Biochemist: The target is shikimate kinase from Peptoniphilus, and the binder is a nanobody, with residues numbered straight along each chain.
Target sequence: MKEFREKIDLIDEKIVDLLIERFDLSIKIGSYKKINKLEIENLKREDEIAKSFPDLYKKNIENIYREIFKNSKHMQEKLFAYLDKNIVLIGMPGCGKTTLGEILSKKLKRDFFDTDKEFENLYGSPEEFIIREGLSKFRDIESEILRKFSKNKYGVISTGGGIVERKENLEILKDNSFVYYIDRDTDKLILSGIQPSYKKDLYKLREKRENLYREFSDEIIKNNTDPQEAVGKLIESFNNDILVKARAGVL
Starting binder sequence: DVQLVESGGGLVQAGGSLGLSCAASGTTGRILESGWYRQAPGKQREMVATSVLGGRTNYADSAKGRFTISRDNAKNTVYLQMNSLKPEDTAVYYCNYALYLGGSFDIEYWGQGTQVTVSS

The two are predicted to dock like this:
């Protein structure tokens, strides 16, 4: 009796380990399905698996696999809803948000939105607008554009560097976004038309906004060198977060 | 470093007048907007008056007709003339300058505040 129970205990450890491995793969397959616009349910694949079952205990194995398929589909349904969140890039002007966002959106087959470009399309030059209408009005419109973009699903949103100056924007992002702070060292920021006299102002702006970027963000990604490397790290971080949450049952 | 220095606050009787000024030093950017804000005890900071480089001014309803914002761009100074003062105008008054430095690069500076007290 004791010997048989000890053998079952060892077998149960192996079964649990294999189920964990199978569920981890189900999450990876689910992410692939989402990127490629595939349906969660695949009855043909389920039939192929069932046909491979041996005659020994076949009905018992079929019943157990029915529950495995049910649980895997349920996990992928939760994953699809979770993946509908937008990936939002925040950070200092010139930190590479637009470049990273374009690369990221292509790799994940997500729509790309850029709040600064949308402002320019609707209102023209931000500087000329601020001269005419004031900074507060510019911030109001920036928030309205962000609100419009946040209603999309499965997108990538690149934001203006000042998006964190309005606390209401945190509320706009909190329910439907994964927010990444793109951290580039201040001396490496790339700004067209920058004169050397603005260096001190860049450091003061960084000092003012650093805590705001951290408060708004879920994760931080360094972008000091190759944009492809930074995107790779972001995708790795995103996929790892999904896996951790799936394992904990909190997708 | 950009520094904003407010002056002109103080104690005044209801119905009286005060002129506030705010001088900016150390700026290397274009001052696109400047303004006056105030915060009474237990209340949120609120806009009083703003002036954009293009000449437009904007006033809170509570300030219209009594307060006038003006600028001296040569001195990088913004003024708030407050007339017909009421006890409700009692607050700390802050000046604000918005600079644009190119690209999507904008920054605001705030003064330390000056107390205005209006007695009945």
């Amino acid at each position: 009796m004791k010997e048989f129970r000890e053998k079952i205990d060892l077998i149960d450890e192996k079964i649990v380990d294999l189920l964990i491995e199978r569920f981890d793969l189900s999450i990876k397959i689910g992410s692939y399905k989402k990127i490629n616009k595939l349906e969660i349910e695949n009855l043909k694949r389920e039939d192929e698996i069932a046909k491979s079952f041996p005659d020994l205990y076949k009905k018992n194995i079929e019943n157990i696999y029915r529950e495995i398929f049910k649980n895997s589909k349920h996990m992928q349904e939760k994953l699809f809803a979770y993946l509908d969140k937008n990936i939002v890039l925040i950070g200092m002007p010139g930190c590479g948000k637009t470049t990273l966002g374009e690369i990221l959106s292509k790799k994940l087959k997500r729509d790309f939105f850029d709040t600064d470009k949308e402002f320019e399309n609707l209102y023209g030059s931000p500087e000329e607008f601020i001269i005419r209408e004031g900074l507060s009005k510019f911030r109001d419109i920036e928030s309205e554009i962000l609100r419009k973009f946040s209603k999309n699903k499965y997108g990538v949103i690149s934001t203006g560097g000042g998006i964190v100056e309005r606390k209401e924007n945190l509320e706009i992002l909190k329910d439907n976004s994964f927010v990444y702070y793109i951290d580039r060292d201040t001396d490496k920021l790339i700004l067209s038309g920058i004169q050397p006299s603005y260096k001190k102002d860049l450091y003061k702006l960084r000092e003012k906004r650093e805590n705001l970027y951290r408060e708004f963000s879920d994760e931080i990604i360094k972008n000091n060198t190759d944009p492809q490397e930074a995107v790779g790290k972001l995708i790795e971080s995103f996929n790892n977060d999904i896996l951790v949450k799936a394992r904990a049952g909190v997708l | 470093d950009v520094q904003l220095v407010e002056s002109g606050g103080g104690l005044v009787q209801a119905g009286g007048s005060l002129g506030l000024s705010c001088a900016a030093s150390g700026t290397t950017g274009r001052i696109l907007e400047s303004g006056w804000y105030r915060q009474a005890p237990g209340k949120q900071r609120e806009m009083v008056a703003t002036s954009v480089l293009g000449g437009r001014t904007n006033y809170a309803d509570s300030a219209k007709g009594r307060f006038t914002i003006s600028r001296d761009n040569a001195k990088n100074t913004v003024y708030l003339q407050m007339n017909s003062l009421k006890p409700e105008d009692t607050a700390v008054y802050y000046c604000n300058y918005a600079l644009y430095l190119g690209g999507s690069f904008d920054i605001e500076y705030w003064g330390q505040g000056t107390q205005v007290t209006v007695s009945s």
Every structure and every outcome we discuss is computed; nothing here has been measured. Take T28K/S104R first, one replacement in CDR1 and one in CDR3. Is this variant predicted to bind the target more tightly or more loosely than the reference, which for now is the starting design?

Structural biologist: More tightly, by prediction, so both replacements carry forward into the new reference. The starting design has no reliable modelled pose, so there are no earlier contacts to compare. In the variant, K28 lies against the target's Y198 and also bonds to it through its own backbone, while R104 forms salt bridges with the target's D116 and E120. A positive charge facing two acids is a plausible source of the gain, but the two replacements came together and neither can be credited alone.

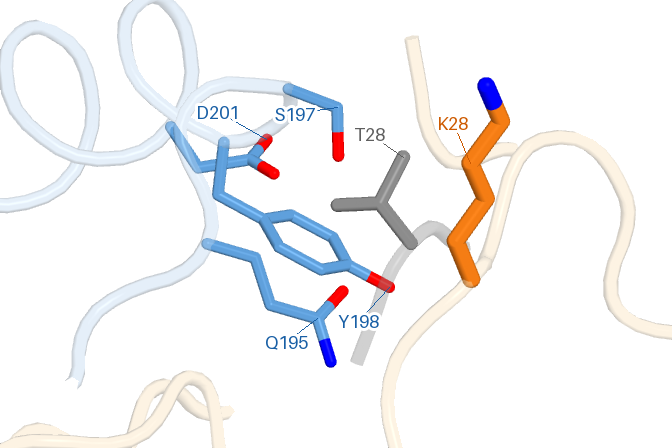
Close-up of T28K, with the old side chain in gray, the new one in orange and the target's Q195, S197, Y198 and D201 in blue. These views use one predicted model apiece and draw its polar contacts as dashes; the text follows the consensus of the predictions, so the two can differ.

Biochemist: I need a binder at least as good as the reference. Is Y109N, near the end of CDR3, expected to clear that bar?

Structural biologist: No, it is predicted to fall short, and the reference stays as it is. There, Y109 hydrogen-bonds to the target's D201. The variant gives no pose trustworthy enough to show what N109 does instead. Asparagine is polar too, but it is shorter and has no aromatic ring, so it may simply not replace what tyrosine offers D201.

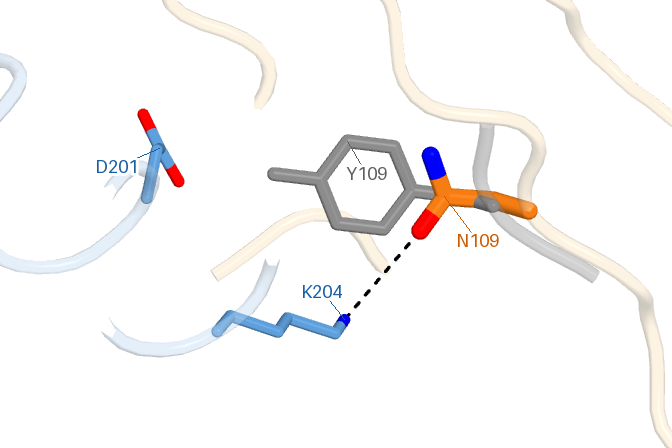
Close-up of Y109N, with the target's D201 and K204.

Biochemist: Is predicted binding impaired by F105I, in the middle of CDR3?

Structural biologist: Not at all; it is predicted to improve, and I105 joins the reference. F105 sits among the target's M92, P93, I194, L202 and L205. I105 stays in that greasy patch, giving up M92 and picking up L191. A compact, branched aliphatic side chain may suit these surroundings better than a flat ring. Elsewhere, K28 trades its backbone bond with Y198 for a salt bridge to the target's D201, and R56 of the binder now bonds to the backbone of the target's R132.

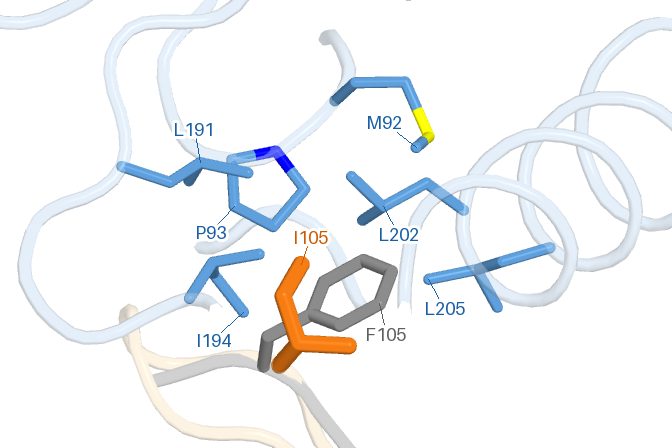
Close-up of F105I, with the target's M92, P93, L191, I194, L202 and L205.

Biochemist: Next is V52T, in CDR2. Would you expect this variant to bind more tightly or more loosely than the reference?

Structural biologist: Far more tightly, according to the predictions, and T52 is carried forward. V52 rests on the target's I131 and R132. T52 still touches I131 and adds a side-chain hydrogen bond to that residue's backbone. Threonine is close to valine in size but brings a hydroxyl, which probably explains much of the benefit. The binder's E108 also gains a salt bridge with the target's K208, and R56 settles against E133, while D1 of the binder loses its salt bridge with K200.

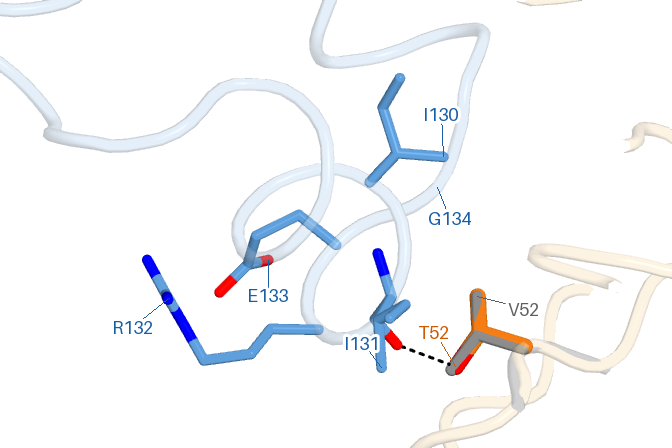
Close-up of V52T, with the target's I130, I131, R132, E133 and G134.

Biochemist: Does L101W, in CDR3, clear the bar of matching the reference?

Structural biologist: No, the prediction puts it far short, so L101 stays. Its own contacts hardly explain this: leucine and tryptophan both pack against the target's Y198 and D201. The losses are in CDR1, where K28 no longer packs on D201, G29 drops its backbone bond to Y198, and R30 comes away from I131. Tryptophan's extra bulk may be pushing that loop aside.

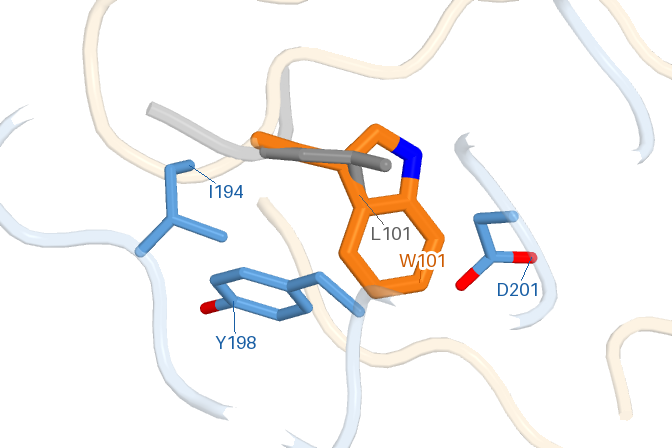
Close-up of L101W, with the target's I194, Y198 and D201.

Biochemist: And L101R, at the same position? Is predicted binding impaired?

Structural biologist: Yes, severely, and the reference is unchanged. R101 does gain a salt bridge with the target's D201, but it gives up the packing on Y198 that L101 has. K28 meanwhile loses its own salt bridge with D201, and G29 again loses its bond to Y198. Two positive side chains near a single acid probably compete, so the new charge pair replaces an old one instead of adding to it.

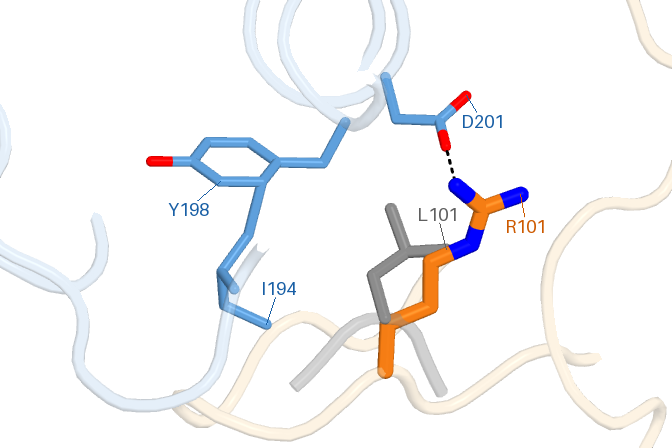
Close-up of L101R, with the target's I194, Y198 and D201.

Biochemist: One position earlier in CDR3 is Y100L. More tightly or more loosely than the reference?

Structural biologist: Neither; it is predicted to bind about as well, and the reference keeps Y100. Tyrosine packs on the target's E127, whereas L100 reaches P126, E127 and I130. That wider greasy contact is offset by losses elsewhere, including the backbone bond between the binder's G103 and the target's S192. This spot seems to accept an aliphatic side chain as readily as an aromatic one.

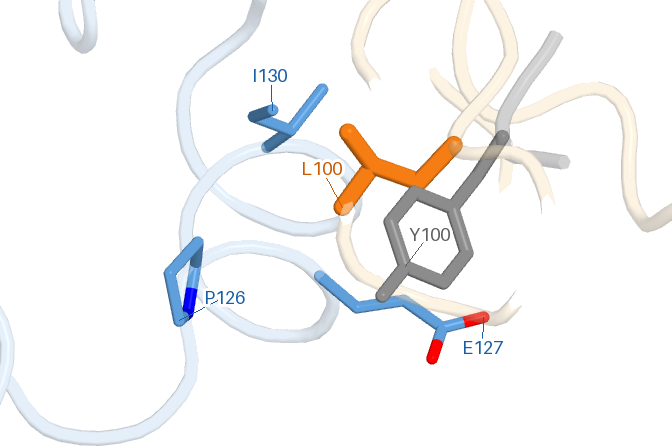
Close-up of Y100L, with the target's P126, E127 and I130.

Biochemist: Now a triple variant, K28T/L101G/G103K, with one replacement in CDR1 and two in CDR3. Does it match the reference?

Structural biologist: No, it is predicted to be far weaker, and none of the three is kept. T28 still touches Y198 and hydrogen-bonds to D201, but the salt bridge K28 makes with D201 is gone. G101 has no side chain to pack with and makes only slight contact with I194 and Y198. K103 loses the backbone bond that G103 shares with the target's S192. Lost charge pairing and lost packing both fit the result, though the replacements cannot be separated.

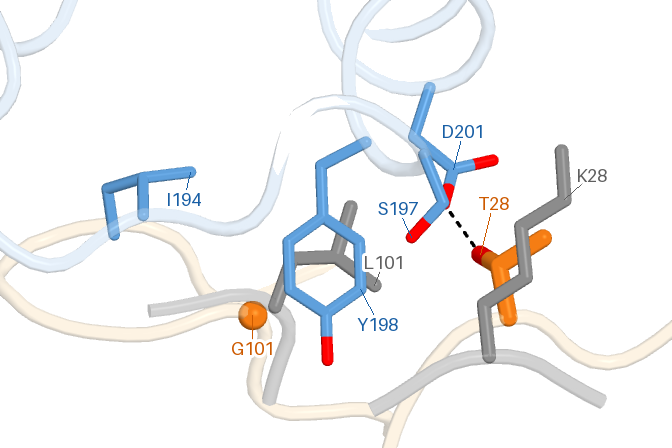
Close-up of K28T and L101G, with the target's I194, S197, Y198 and D201.

Biochemist: Is predicted binding impaired by R30V/G54R/Y100D, which touches CDR1, CDR2 and CDR3 in turn?

Structural biologist: Yes, and heavily; the reference stands. R30 forms salt bridges with the target's E127 and E128, and V30 cannot. R54 makes a new salt bridge with E128 and keeps the backbone pairing with I131 that G54 has. D100, however, places a negative charge beside the target's E127. Losing a positive charge and adding a negative one near these acids is a likely cause, but no single replacement can be blamed.

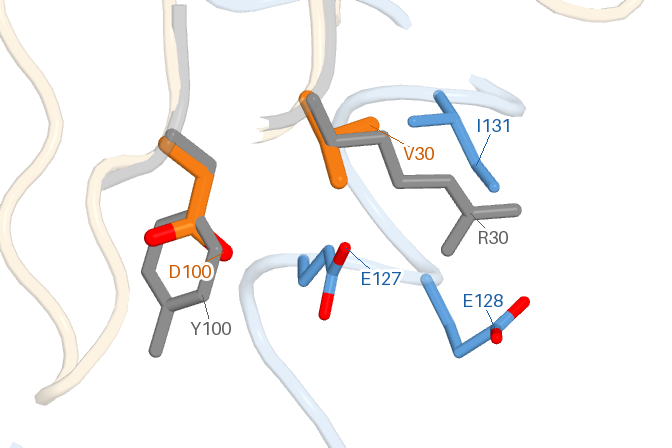
Close-up of R30V and Y100D, with the target's E127, E128 and I131.

Biochemist: Back to position 100 with Y100F. Would this bind more tightly or more loosely?

Structural biologist: About the same, by prediction, so Y100 remains in the reference. Both rings pack on the target's E127, and the only difference between them is tyrosine's hydroxyl. As that hydroxyl makes no listed bond to the target, it is probably dispensable here. Small changes in CDR1, such as K28 bonding to the backbone of S197 while R30 leaves I131, bring no net shift.

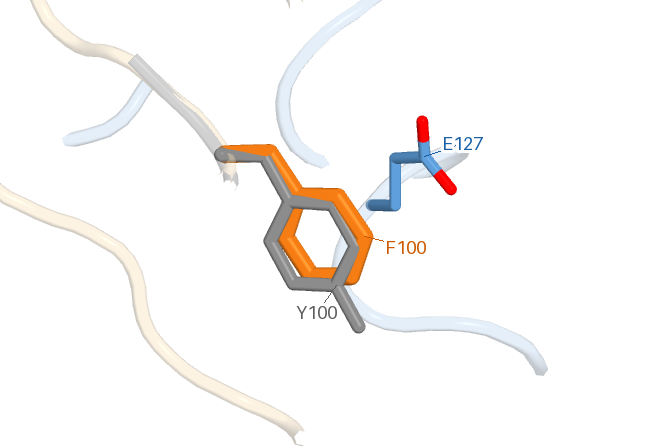
Close-up of Y100F, with the target's E127.

Biochemist: Consider Y100M/L101Y/D106E, all in CDR3. Does this variant reach the reference's level?

Structural biologist: Yes, and it is predicted to surpass it, so all three replacements are carried forward. M100 keeps the packing on E127. Y101 keeps L101's contacts with Y198 and D201 and adds a hydrogen bond to D201. D106 makes only marginal contact with the target's L205 and R209, while the longer E106 packs on L135 and R139 and forms salt bridges with R139 and R209. The extra reach toward two arginines is an attractive explanation, but the trio was not taken apart. The gain comes even though K28 loses its salt bridge with D201.

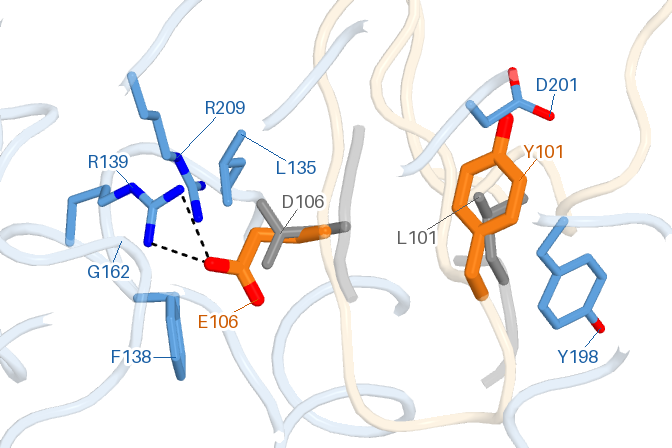
Close-up of D106E and L101Y, with the target's L135, F138, R139, G162, Y198, D201 and R209.

Biochemist: Is predicted binding impaired by L53R/I105T/I107Q, one replacement in CDR2 and two in CDR3?

Structural biologist: Yes, impaired, and the reference is kept. R53 still packs on the target's I131, as L53 does. T105 holds on to P93 but loses L191 and I194. Q107 gains hydrogen bonds to Y198 and to the backbone of D201, yet Y101 loses its own bond to D201. Putting a smaller, more polar side chain in the greasy patch around position 105 may be part of the problem, though the three changes came as a set.

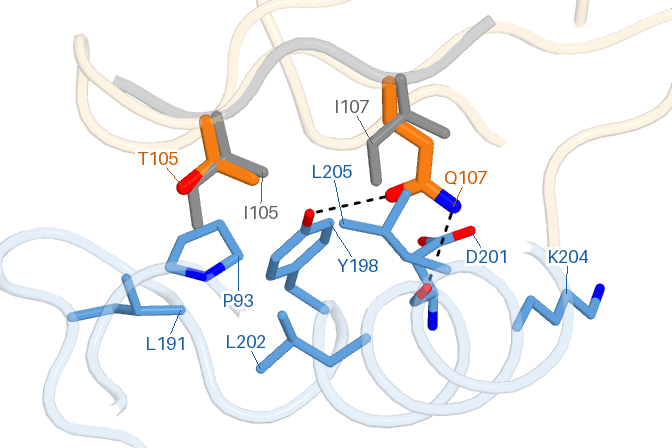
Close-up of I105T and I107Q, with the target's P93, L191, Y198, D201, L202, K204 and L205.

Biochemist: T52D returns to CDR2. Would it bind more tightly or more loosely than the reference?

Structural biologist: Far more loosely, the predictions say, so T52 stays. The reference's T52 bonds to the backbone of I131; the variant has no dependable modelled pose, so D52's contacts are unknown. Aspartate is similar in size but carries a full negative charge, which this spot probably does not accommodate.

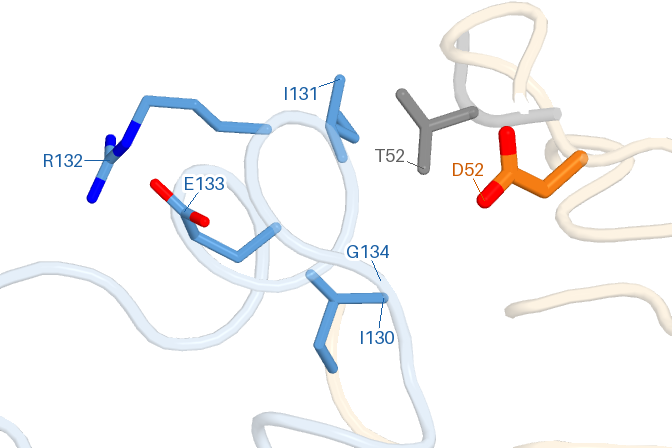
Close-up of T52D, with the target's I130, I131, R132, E133 and G134.

Biochemist: Does G102S, in CDR3, clear the bar?

Structural biologist: Yes, it is predicted to match the reference without beating it, so G102 is retained. G102 only grazes the target's S192, G193 and Y198, and S102 only grazes Y198. With so little contact either way, a small hydroxyl would be expected to matter little.

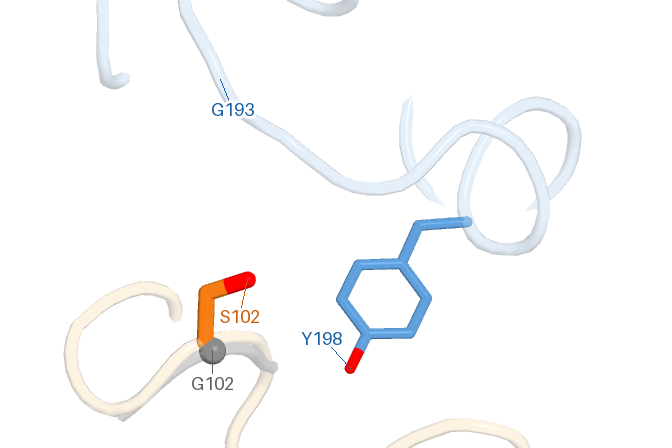
Close-up of G102S, with the target's G193 and Y198.

Biochemist: And E106W, also in CDR3? Is predicted binding impaired?

Structural biologist: Yes, impaired, and E106 stays. W106 finds a greasy setting against the target's P126, I130, L135 and F138, but it gives up the salt bridges E106 makes with R139 and R209. Packing apparently does not make up for losing a negative charge beside two arginines.

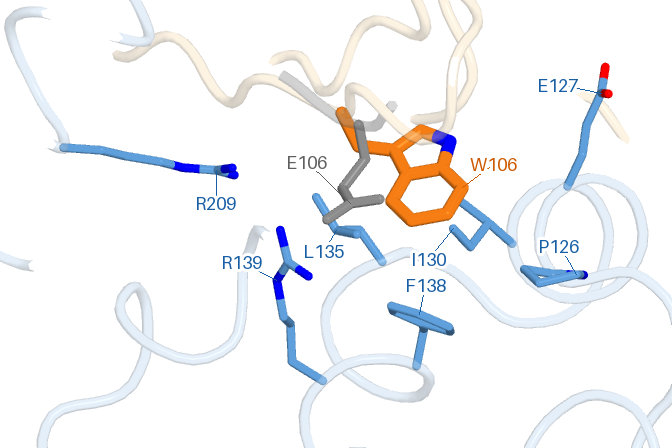
Close-up of E106W, with the target's P126, E127, I130, L135, F138, R139 and R209.

Biochemist: Which design stands as the overall best?

Structural biologist: The one that took in Y100M/L101Y/D106E, on top of T28K/S104R, F105I and V52T. It is predicted to bind far better than the starting design, with a confident modelled interface.
Final binder sequence: DVQLVESGGGLVQAGGSLGLSCAASGTKGRILESGWYRQAPGKQREMVATSTLGGRTNYADSAKGRFTISRDNAKNTVYLQMNSLKPEDTAVYYCNYALMYGGRIEIEYWGQGTQVTVSS

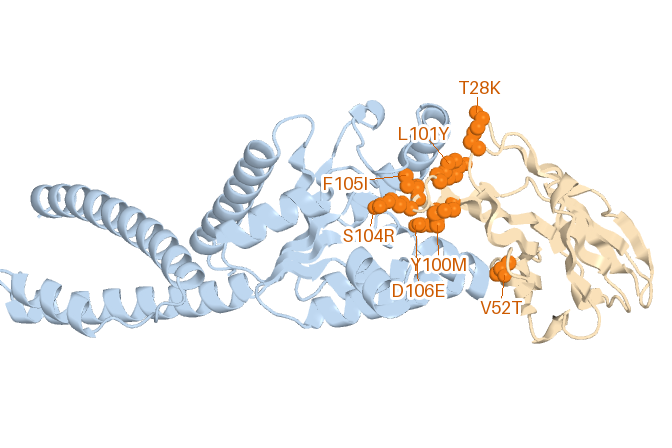
The whole final complex, with the target in pale blue, the binder in pale orange and the side chains that differ from the start as orange spheres.

Biochemist: So what does this target want from a binder?

Structural biologist: The predictions favor a neutral, hydroxyl-bearing side chain at position 52, bonded to the backbone of the target's I131. Valine there is weaker and aspartate far worse, each tested alone. Position 105 needs a compact aliphatic side chain for the patch formed by P93, L191 and I194; isoleucine beats phenylalanine, while threonine appears only in a losing set.

Position 106 favors glutamate facing R139 and R209. Tryptophan is worse there, though glutamate's advantage over aspartate was never isolated. Position 109 favors tyrosine, which bonds to D201, over asparagine. At position 101, avoid tryptophan and arginine; leucine serves well, and tyrosine arrived within a winning set.

Near the acids E127 and E128, the predictions favor keeping R30 and a neutral side chain at position 100, where tyrosine, leucine and phenylalanine are about equal. Valine at 30 and aspartate at 100 appear only together, in a variant that fares badly. K28 and R104 entered as a pair, so their separate worth is unknown. Overall, match charge to the target's acids and arginines, keep the greasy patch greasy, and don't assume that a new salt bridge or a larger side chain will pay for the contacts it displaces.